This site on an antibiotic biosynthesis monooxygenase from Pseudomonadota posed a problem of mixed chemistry. Its helices set phenylalanines among lysines, aspartates and glutamines, so an antibody Fv had to cover greasy surface while accommodating charged and polar neighbours. All structures and binding effects described here were computed, and none was measured.

Target sequence: MEIRQLLALGTTMLAMASAPAFAQDSREPYVRVAEIEIDPGQLESYKAAVNEQIEAAVRLEPGVLALYAVADKENPARILVFEMYADVEAYRAHLETDHFKKYKFTTQDMVKSLKLRDAVPIRLGAKPR

Starting Fv: VH: QVQLQESGPGLVKPSETLSLTCTVSGFISERDTYHWVRQAPGKGLEWLGVIDKDGMAYYNTPFTSRLTISVDTSKNQFSLKLSSVTAADTAVYYCARSTEDGTLHWGQGTLVTVSS VL: EIVLTQSPDFQSVTPKEKVTITCRASQSVYKRLHWYQQKPDQSPKLLIKHASTLESGIPSRFSGSGSGTDFTLTINSLEAEDAATYYCQQSGTVPVTFGQGTKLEIK

This is the structural model for those sequences.
Amino acid sequence: MEIRQLLALGTTMLAMASAPAFAQDSREPYVRVAEIEIDPGQLESYKAAVNEQIEAAVRLEPGVLALYAVADKENPARILVFEMYADVEAYRAHLETDHFKKYKFTTQDMVKSLKLRDAVPIRLGAKPR
Amino acid sequence: QVQLQESGPGLVKPSETLSLTCTVSGFISERDTYHWVRQAPGKGLEWLGVIDKDGMAYYNTPFTSRLTISVDTSKNQFSLKLSSVTAADTAVYYCARSTEDGTLHWGQGTLVTVSS
Amino acid sequence: EIVLTQSPDFQSVTPKEKVTITCRASQSVYKRLHWYQQKPDQSPKLLIKHASTLESGIPSRFSGSGSGTDFTLTINSLEAEDAATYYCQQSGTVPVTFGQGTKLEIK
């Protein structure tokens, strides 16, 4: 079966169009950066919710390549989340999961501000675990 | 001030689909969420699920296989469909609105009886 | 799922008395605990939000306190119109959950 026919049928198209995700810096994963300000009184509750969501997403979703949440050392209520998905369809699938929806509805009243940016990779490097 | 009005059939036959609509009037904030809660006669309150204006929904675990909540923003309506009903689904069904603070502001409720 | 346990289930009270109703959460909900009053054949009505904030239009004889897992609703001088069932509700996580209810009756 030719790659074009698989893409037209909507089956394995991501695998064919994006070759195995092993070697190409020029691959175009979908990358987002979230800057989140949390109500300081709810910070421990937020950390519990985001930890649960990230654990589930990495375990259950092959298309979630990285989710890194960090807190600013001098202002722990300021959170940065680096998000990397195999492609846009993987991101859309992530939004449909129960663990993401639980996170969204649990935390939306804890969030004082949210800034989302789409990003274009320059270089994405990490050591194997 | 936001007002909520439930509507739909008051009688549903076993094994069929219970279908209700909540009409929202008044100011609607970007971060509002809309909930369905039910109360069997003489019993406590049972949360069914939530939906936002973008159609994202989360369901309580016992209902994930039978419940669909949807929104029609052009009509300011959100709806509940509960499939395969039994007598255990007989209850007053409430829609409720939450404005980013987690509290619920309730409609008047509608009794749905599941009976042959 | 966070379980909310109210106490007592039922209380018969004399007008003008102070009434205390408790709600215990199985996990911390911080201050995201709210109280509702439900009279027969009516929908629930919000009384107290975020553990201790009185909702607009609610009489000042109602008050709430607590944080984390232990919460209290207080009616400082009970009126006859306060005969109702009272529910606590948490919004610390989904699914949203309610206490089993506390029914107050007038002696």

The prefixes H: and L: mark the binder's heavy and light chains, and unprefixed residues belong to the target. Numbering is sequential along each chain. Each candidate was built on the incumbent, the best design so far.

## Candidate 1: L:Arg32

Leucine went in place of L:Arg32, which lay against Asp109 and formed a salt bridge with it. Predicted binding was sharply reduced, and no reliable pose emerged. Leucine cannot pair with a carboxylate, which probably left Asp109 without a partner.

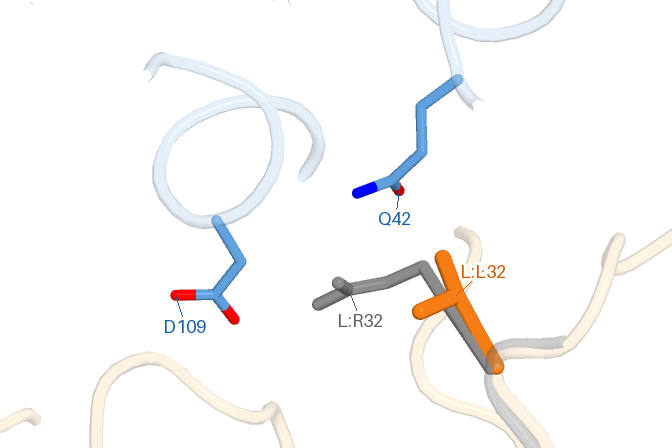
Leucine (new, orange) in place of L:Arg32 (old, gray), overlaid on the earlier pose with target residues Gln42 and Asp109 (blue). The close-ups each come from a single predicted structure, whose polar contacts are dashed; a bond that most other predictions lack is treated as absent in the text.

## Candidate 2: H:Val50 and L:Arg32

This candidate had leucine in place of H:Val50, which touched Phe105, and asparagine in place of L:Arg32, the partner of Asp109. It was far inferior by the score. Leucine still met Phe105, while asparagine hydrogen-bonded to Gln42. The missing salt bridge was a likely cause, though the edits were not separated.

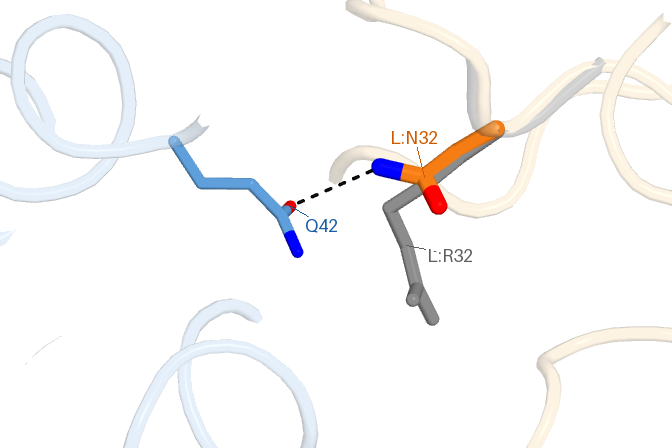
Asparagine in place of L:Arg32, with Gln42, in the new pose.

## Candidate 3: H:Arg31 and H:Tyr58

Asparagine went in place of H:Arg31, which hydrogen-bonded to the Gln108 backbone, and phenylalanine in place of H:Tyr58, which rested against Asp98, Lys101, Lys102 and Phe105. Predicted binding was essentially unchanged, and the starting design stayed. Asparagine reached Gln108 through its own backbone, phenylalanine lost only Asp98, and L:Arg32 gained a hydrogen bond to Gln42. Neither the charge nor the hydroxyl seemed essential.

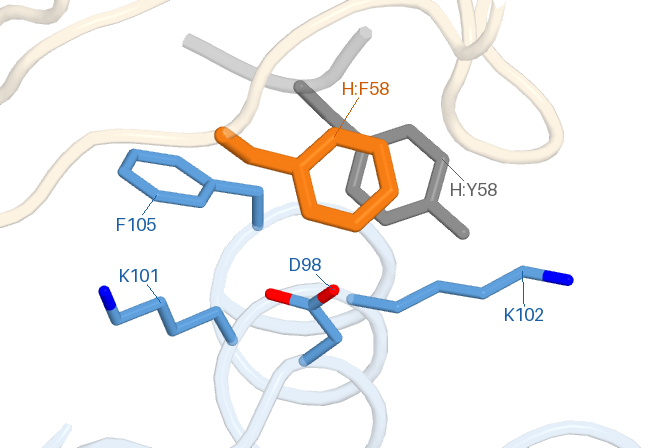
Phenylalanine in place of H:Tyr58, with Asp98, Lys101, Lys102 and Phe105.

## Candidate 4: L:Lys31

The edit was asparagine in place of L:Lys31, which had no consistent target contact. This candidate was predicted to bind better and became the incumbent. Asparagine made no lasting contact either, but neighbouring L:Arg32 gained a hydrogen bond to Gln42 and kept its Asp109 salt bridge while losing the packing there. Removing an adjacent positive charge may have helped the arginine settle.

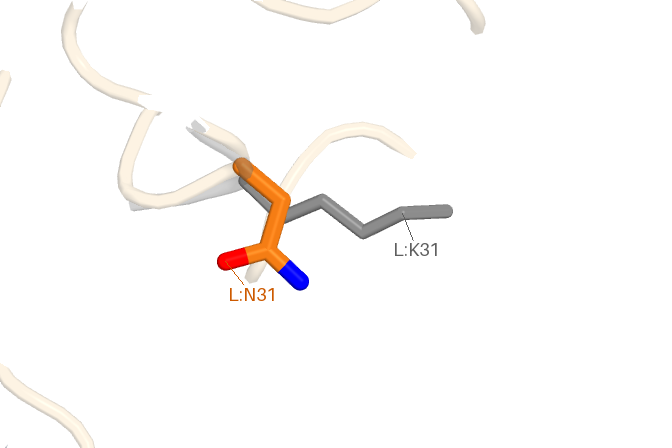
Asparagine in place of L:Lys31.

## Candidate 5: L:Tyr30 and L:Arg32

Threonine went in place of both L:Tyr30, which covered Gly41 and Gln42, and L:Arg32, which linked Gln42 and Asp109. The result was predicted to bind far worse and could not be placed confidently. Threonine was probably too short for either job, though the pair could not be disentangled.

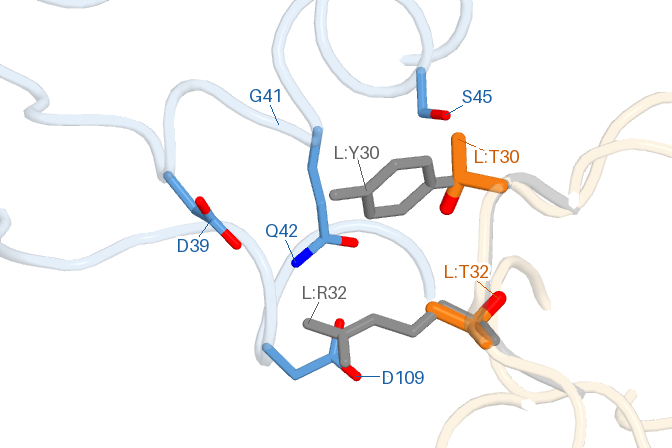
Threonines in place of L:Tyr30 and L:Arg32, on the earlier pose with Gly41, Gln42 and Asp109.

## Candidate 6: H:Glu30, H:Ala57 and L:Val94

Serine went in place of H:Glu30, which lacked a stable contact, and of H:Ala57, which grazed Lys101 and Phe105. Methionine went in place of L:Val94, which touched Lys102 and Phe105 and hydrogen-bonded through its backbone to Thr106. Predicted binding was improved, and all three edits were carried forward.

The H:Ser30 backbone now bonded to Gln108, H:Ser57 remained peripheral, and L:Met94 kept Phe105 and Thr106. Meanwhile L:Tyr30 moved from Gly41 and Gln42 onto Glu44, Ser45 and Ala48, and L:Thr93 lost its hydrogen bond to Thr106. The Fv may have been better seated, but no single edit could take credit.

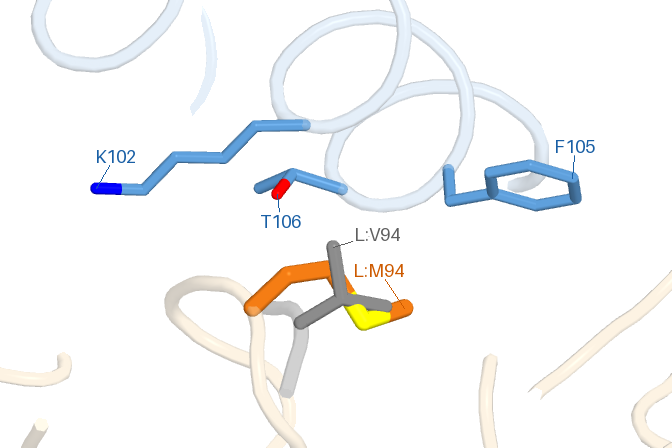
Methionine in place of L:Val94, with Lys102, Phe105 and Thr106.

## Candidate 7: H:Gly102 and L:Tyr30

Glutamate went in place of H:Gly102, whose backbone hydrogen-bonded to Asp109, and serine in place of L:Tyr30, which lay on Glu44, Ser45 and Ala48. By the score, this was greatly inferior. The Fv adopted a different pose, with glutamate pairing with Lys115 and serine finding no regular partner. Losing the ring, placing an acid near Asp109, or both could have been responsible.

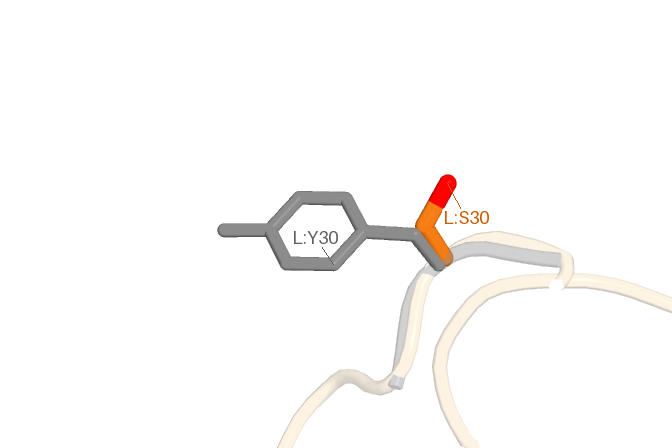
Serine in place of L:Tyr30, in the new pose.

## Candidate 8: H:Ile51

Leucine was tried in place of H:Ile51, which only brushed Phe105. Predicted binding was greatly reduced, with no dependable pose. So slight a contact did not explain this; isoleucine's branching may have supported the loop facing Phe105.

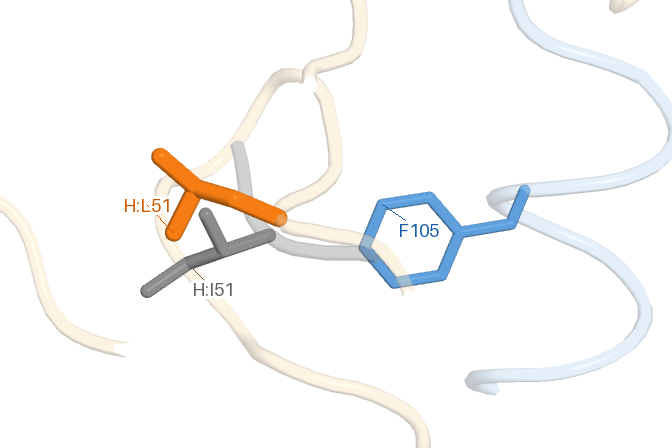
Leucine in place of H:Ile51, on the earlier pose with Phe105.

## Candidate 9: H:Tyr58

Phenylalanine in place of H:Tyr58, which touched Lys101, Lys102 and Phe105, was now tested alone. The candidate was about level by the score and was not kept. The same contacts survived, suggesting that the ring mattered more than its hydroxyl.

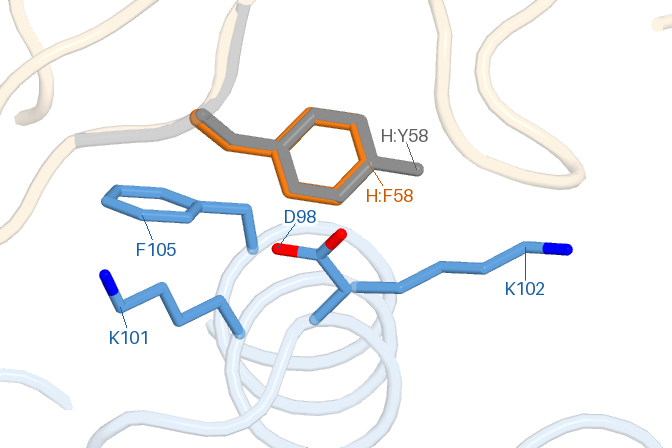
Phenylalanine in place of H:Tyr58, with Lys101, Lys102 and Phe105, in the new pose.

## Candidate 10: L:Asn31

Glutamine went in place of L:Asn31, which by now hydrogen-bonded to Gln42 and the Gly41 backbone. Predicted binding was about the same, so asparagine stayed. Glutamine merely skimmed Gly41, implying that those bonds contributed little, perhaps because water could replace them.

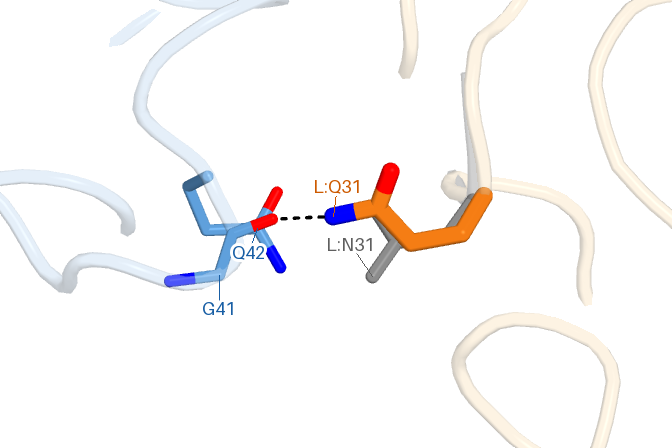
Glutamine in place of L:Asn31, with Gly41 and Gln42, in the new pose.

## Candidate 11: H:Asp32, L:Thr93 and L:Met94

Histidine went in place of H:Asp32, which grazed Gln108; glutamate in place of L:Thr93, which grazed Glu52, Lys102 and Thr106; and aspartate in place of L:Met94, which contacted Phe105 and Thr106. The candidate was predicted to bind much worse, and its pose was uncertain. A carboxylate against Phe105 would be costly to strip of water, although either other edit might have contributed.

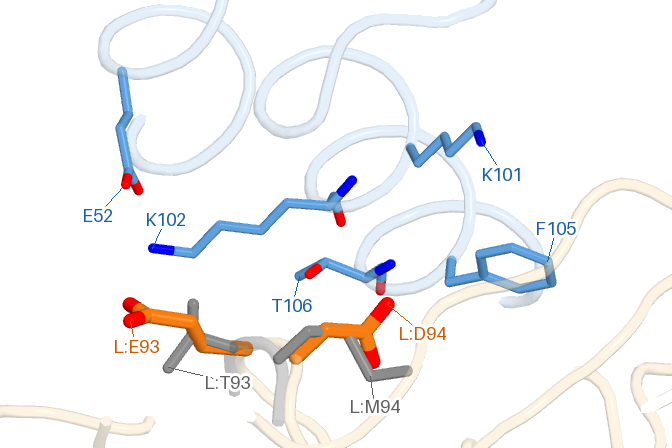
Glutamate in place of L:Thr93 and aspartate in place of L:Met94, on the earlier pose with Glu52, Lys102, Phe105 and Thr106.

## Candidate 12: L:His50

With tyrosine in place of L:His50, which lightly touched Gln42, predicted binding was effectively unchanged, and the incumbent held. Tyrosine leaned on Gln42 and hydrogen-bonded to Asp109, but L:Asn31 lost its bond to Gly41. The new contacts apparently brought little net benefit.

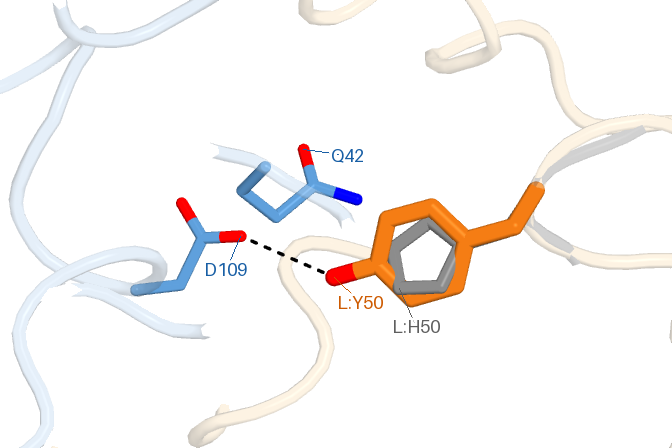
Tyrosine in place of L:His50, with Gln42 and Asp109, in the new pose.

## Candidate 13: H:Arg31 and L:Val96

Lysine went in place of H:Arg31, now only grazing Gln108, and arginine in place of L:Val96, which had no persistent contact. Superior by the score, this candidate became the incumbent. Lysine still grazed Gln108, arginine just reached Asp109, and L:Met94 lost its backbone bond to Thr106. Extra positive charge near Asp109 may have helped, but these faint contacts did not establish a cause.

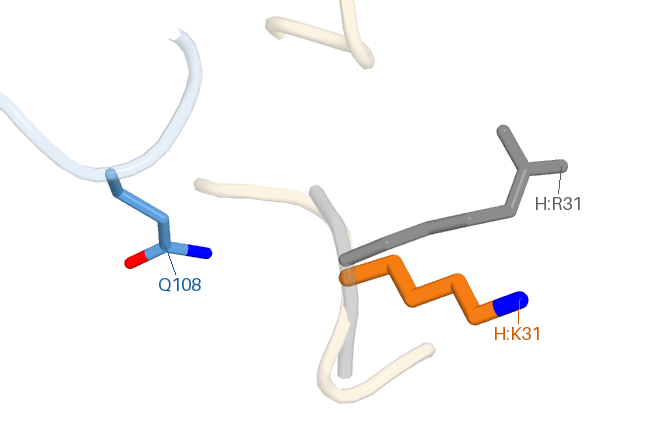
Lysine in place of H:Arg31, with Gln108.

## Candidate 14: H:Tyr58 and L:Tyr30

Tryptophan went in place of H:Tyr58, which sat on Lys101, Lys102 and Phe105, and asparagine in place of L:Tyr30, which sat on Glu44, Ser45 and Ala48. Predicted binding was heavily reduced. The pose shifted, taking tryptophan to Gln108, Val111 and Leu114 and leaving asparagine without a stable contact. L:Asn31 also lost Gln42, and L:Arg32 lost Ser45. Added bulk at one position or the missing ring at the other could have unseated the Fv.

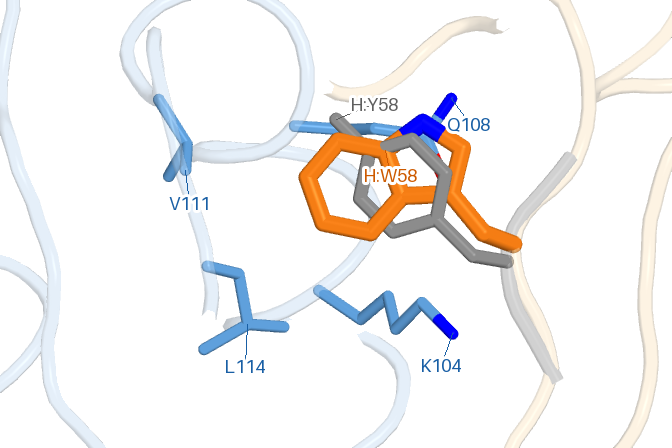
Tryptophan in place of H:Tyr58, with Gln108, Val111 and Leu114, in the new pose.

## Candidate 15: H:Ile51, H:Gly102 and L:His50

This candidate carried tryptophan in place of H:Ile51, tyrosine in place of H:Gly102 and glycine in place of L:His50. The old residues brushed Phe105, Asp109 and Gln42, respectively. It was predicted to bind far worse, with no trustworthy pose. Such large size changes may have distorted the loops, though individual effects were unknown.

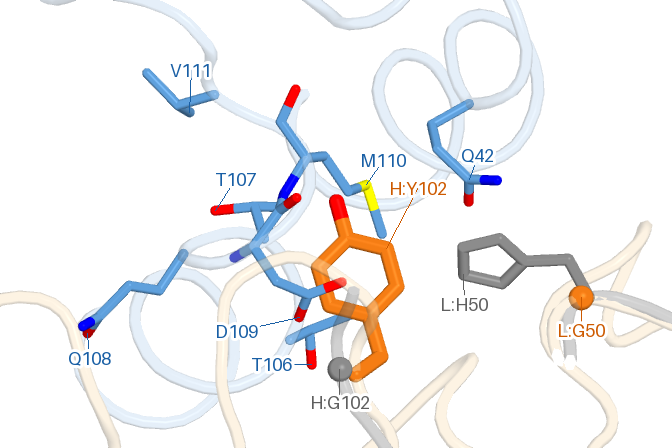
Tyrosine in place of H:Gly102 and glycine in place of L:His50, on the earlier pose with Gln42, Gln108, Asp109 and Met110.

## Candidate 16: H:Thr99

Serine in place of H:Thr99, which made glancing contact with Asp109, left predicted binding about unchanged and was not adopted. Serine touched Asp109 just as lightly, so the methyl group appeared dispensable.

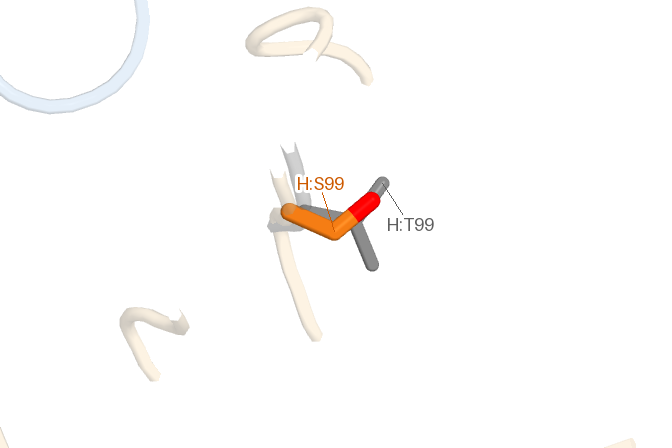
Serine in place of H:Thr99, in the new pose.

## Candidate 17: L:Arg96

Lysine went in place of L:Arg96, which just reached Asp109. The two designs were comparable by the score, and arginine stayed. Lysine made no sustained contact, so any benefit here plausibly came from charge rather than a specific bond.

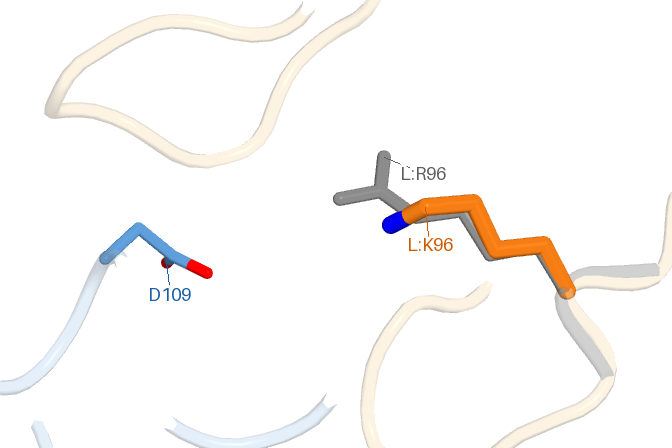
Lysine in place of L:Arg96, with Asp109.

## What the predictions favored

Candidate 13 was the best overall and was predicted to bind far better than the start, with a confidently modelled interface. It carried H:Ser30, H:Lys31, H:Ser57, L:Asn31, L:Met94 and L:Arg96.

Final Fv: VH: QVQLQESGPGLVKPSETLSLTCTVSGFISSKDTYHWVRQAPGKGLEWLGVIDKDGMSYYNTPFTSRLTISVDTSKNQFSLKLSSVTAADTAVYYCARSTEDGTLHWGQGTLVTVSS VL: EIVLTQSPDFQSVTPKEKVTITCRASQSVYNRLHWYQQKPDQSPKLLIKHASTLESGIPSRFSGSGSGTDFTLTINSLEAEDAATYYCQQSGTMPRTFGQGTKLEIK

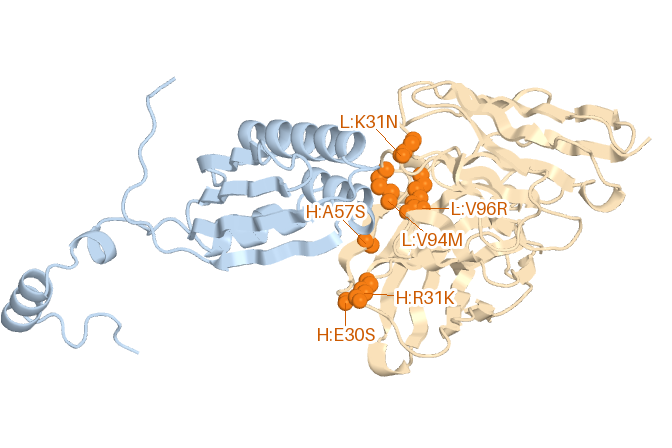
The final complex, with the target pale blue, the binder pale orange and side chains that differ from the start as orange spheres.

The predictions favored a largely nonpolar cradle for Phe105, built from H:Thr33, H:Val50, H:Met56, H:Tyr58 and L:Met94, with H:Asp52 alongside pairing with Lys104. Phenylalanine served as well as tyrosine at H:58. On the light chain, they favored arginine at L:32 to link Asp109 and Gln42, a neutral amide over lysine at L:31, and possibly a positive charge at L:96. Tyrosine at L:30, lying on Glu44, Ser45 and Ala48, also looked important, though it was never edited alone.

The clearest things to avoid were losing L:Arg32 and disturbing H:Ile51, even with leucine. Evidence from combined edits also argued against small polar residues at L:30, acids at L:93 and L:94, tryptophan at H:58, and large side chains in place of H:Gly102.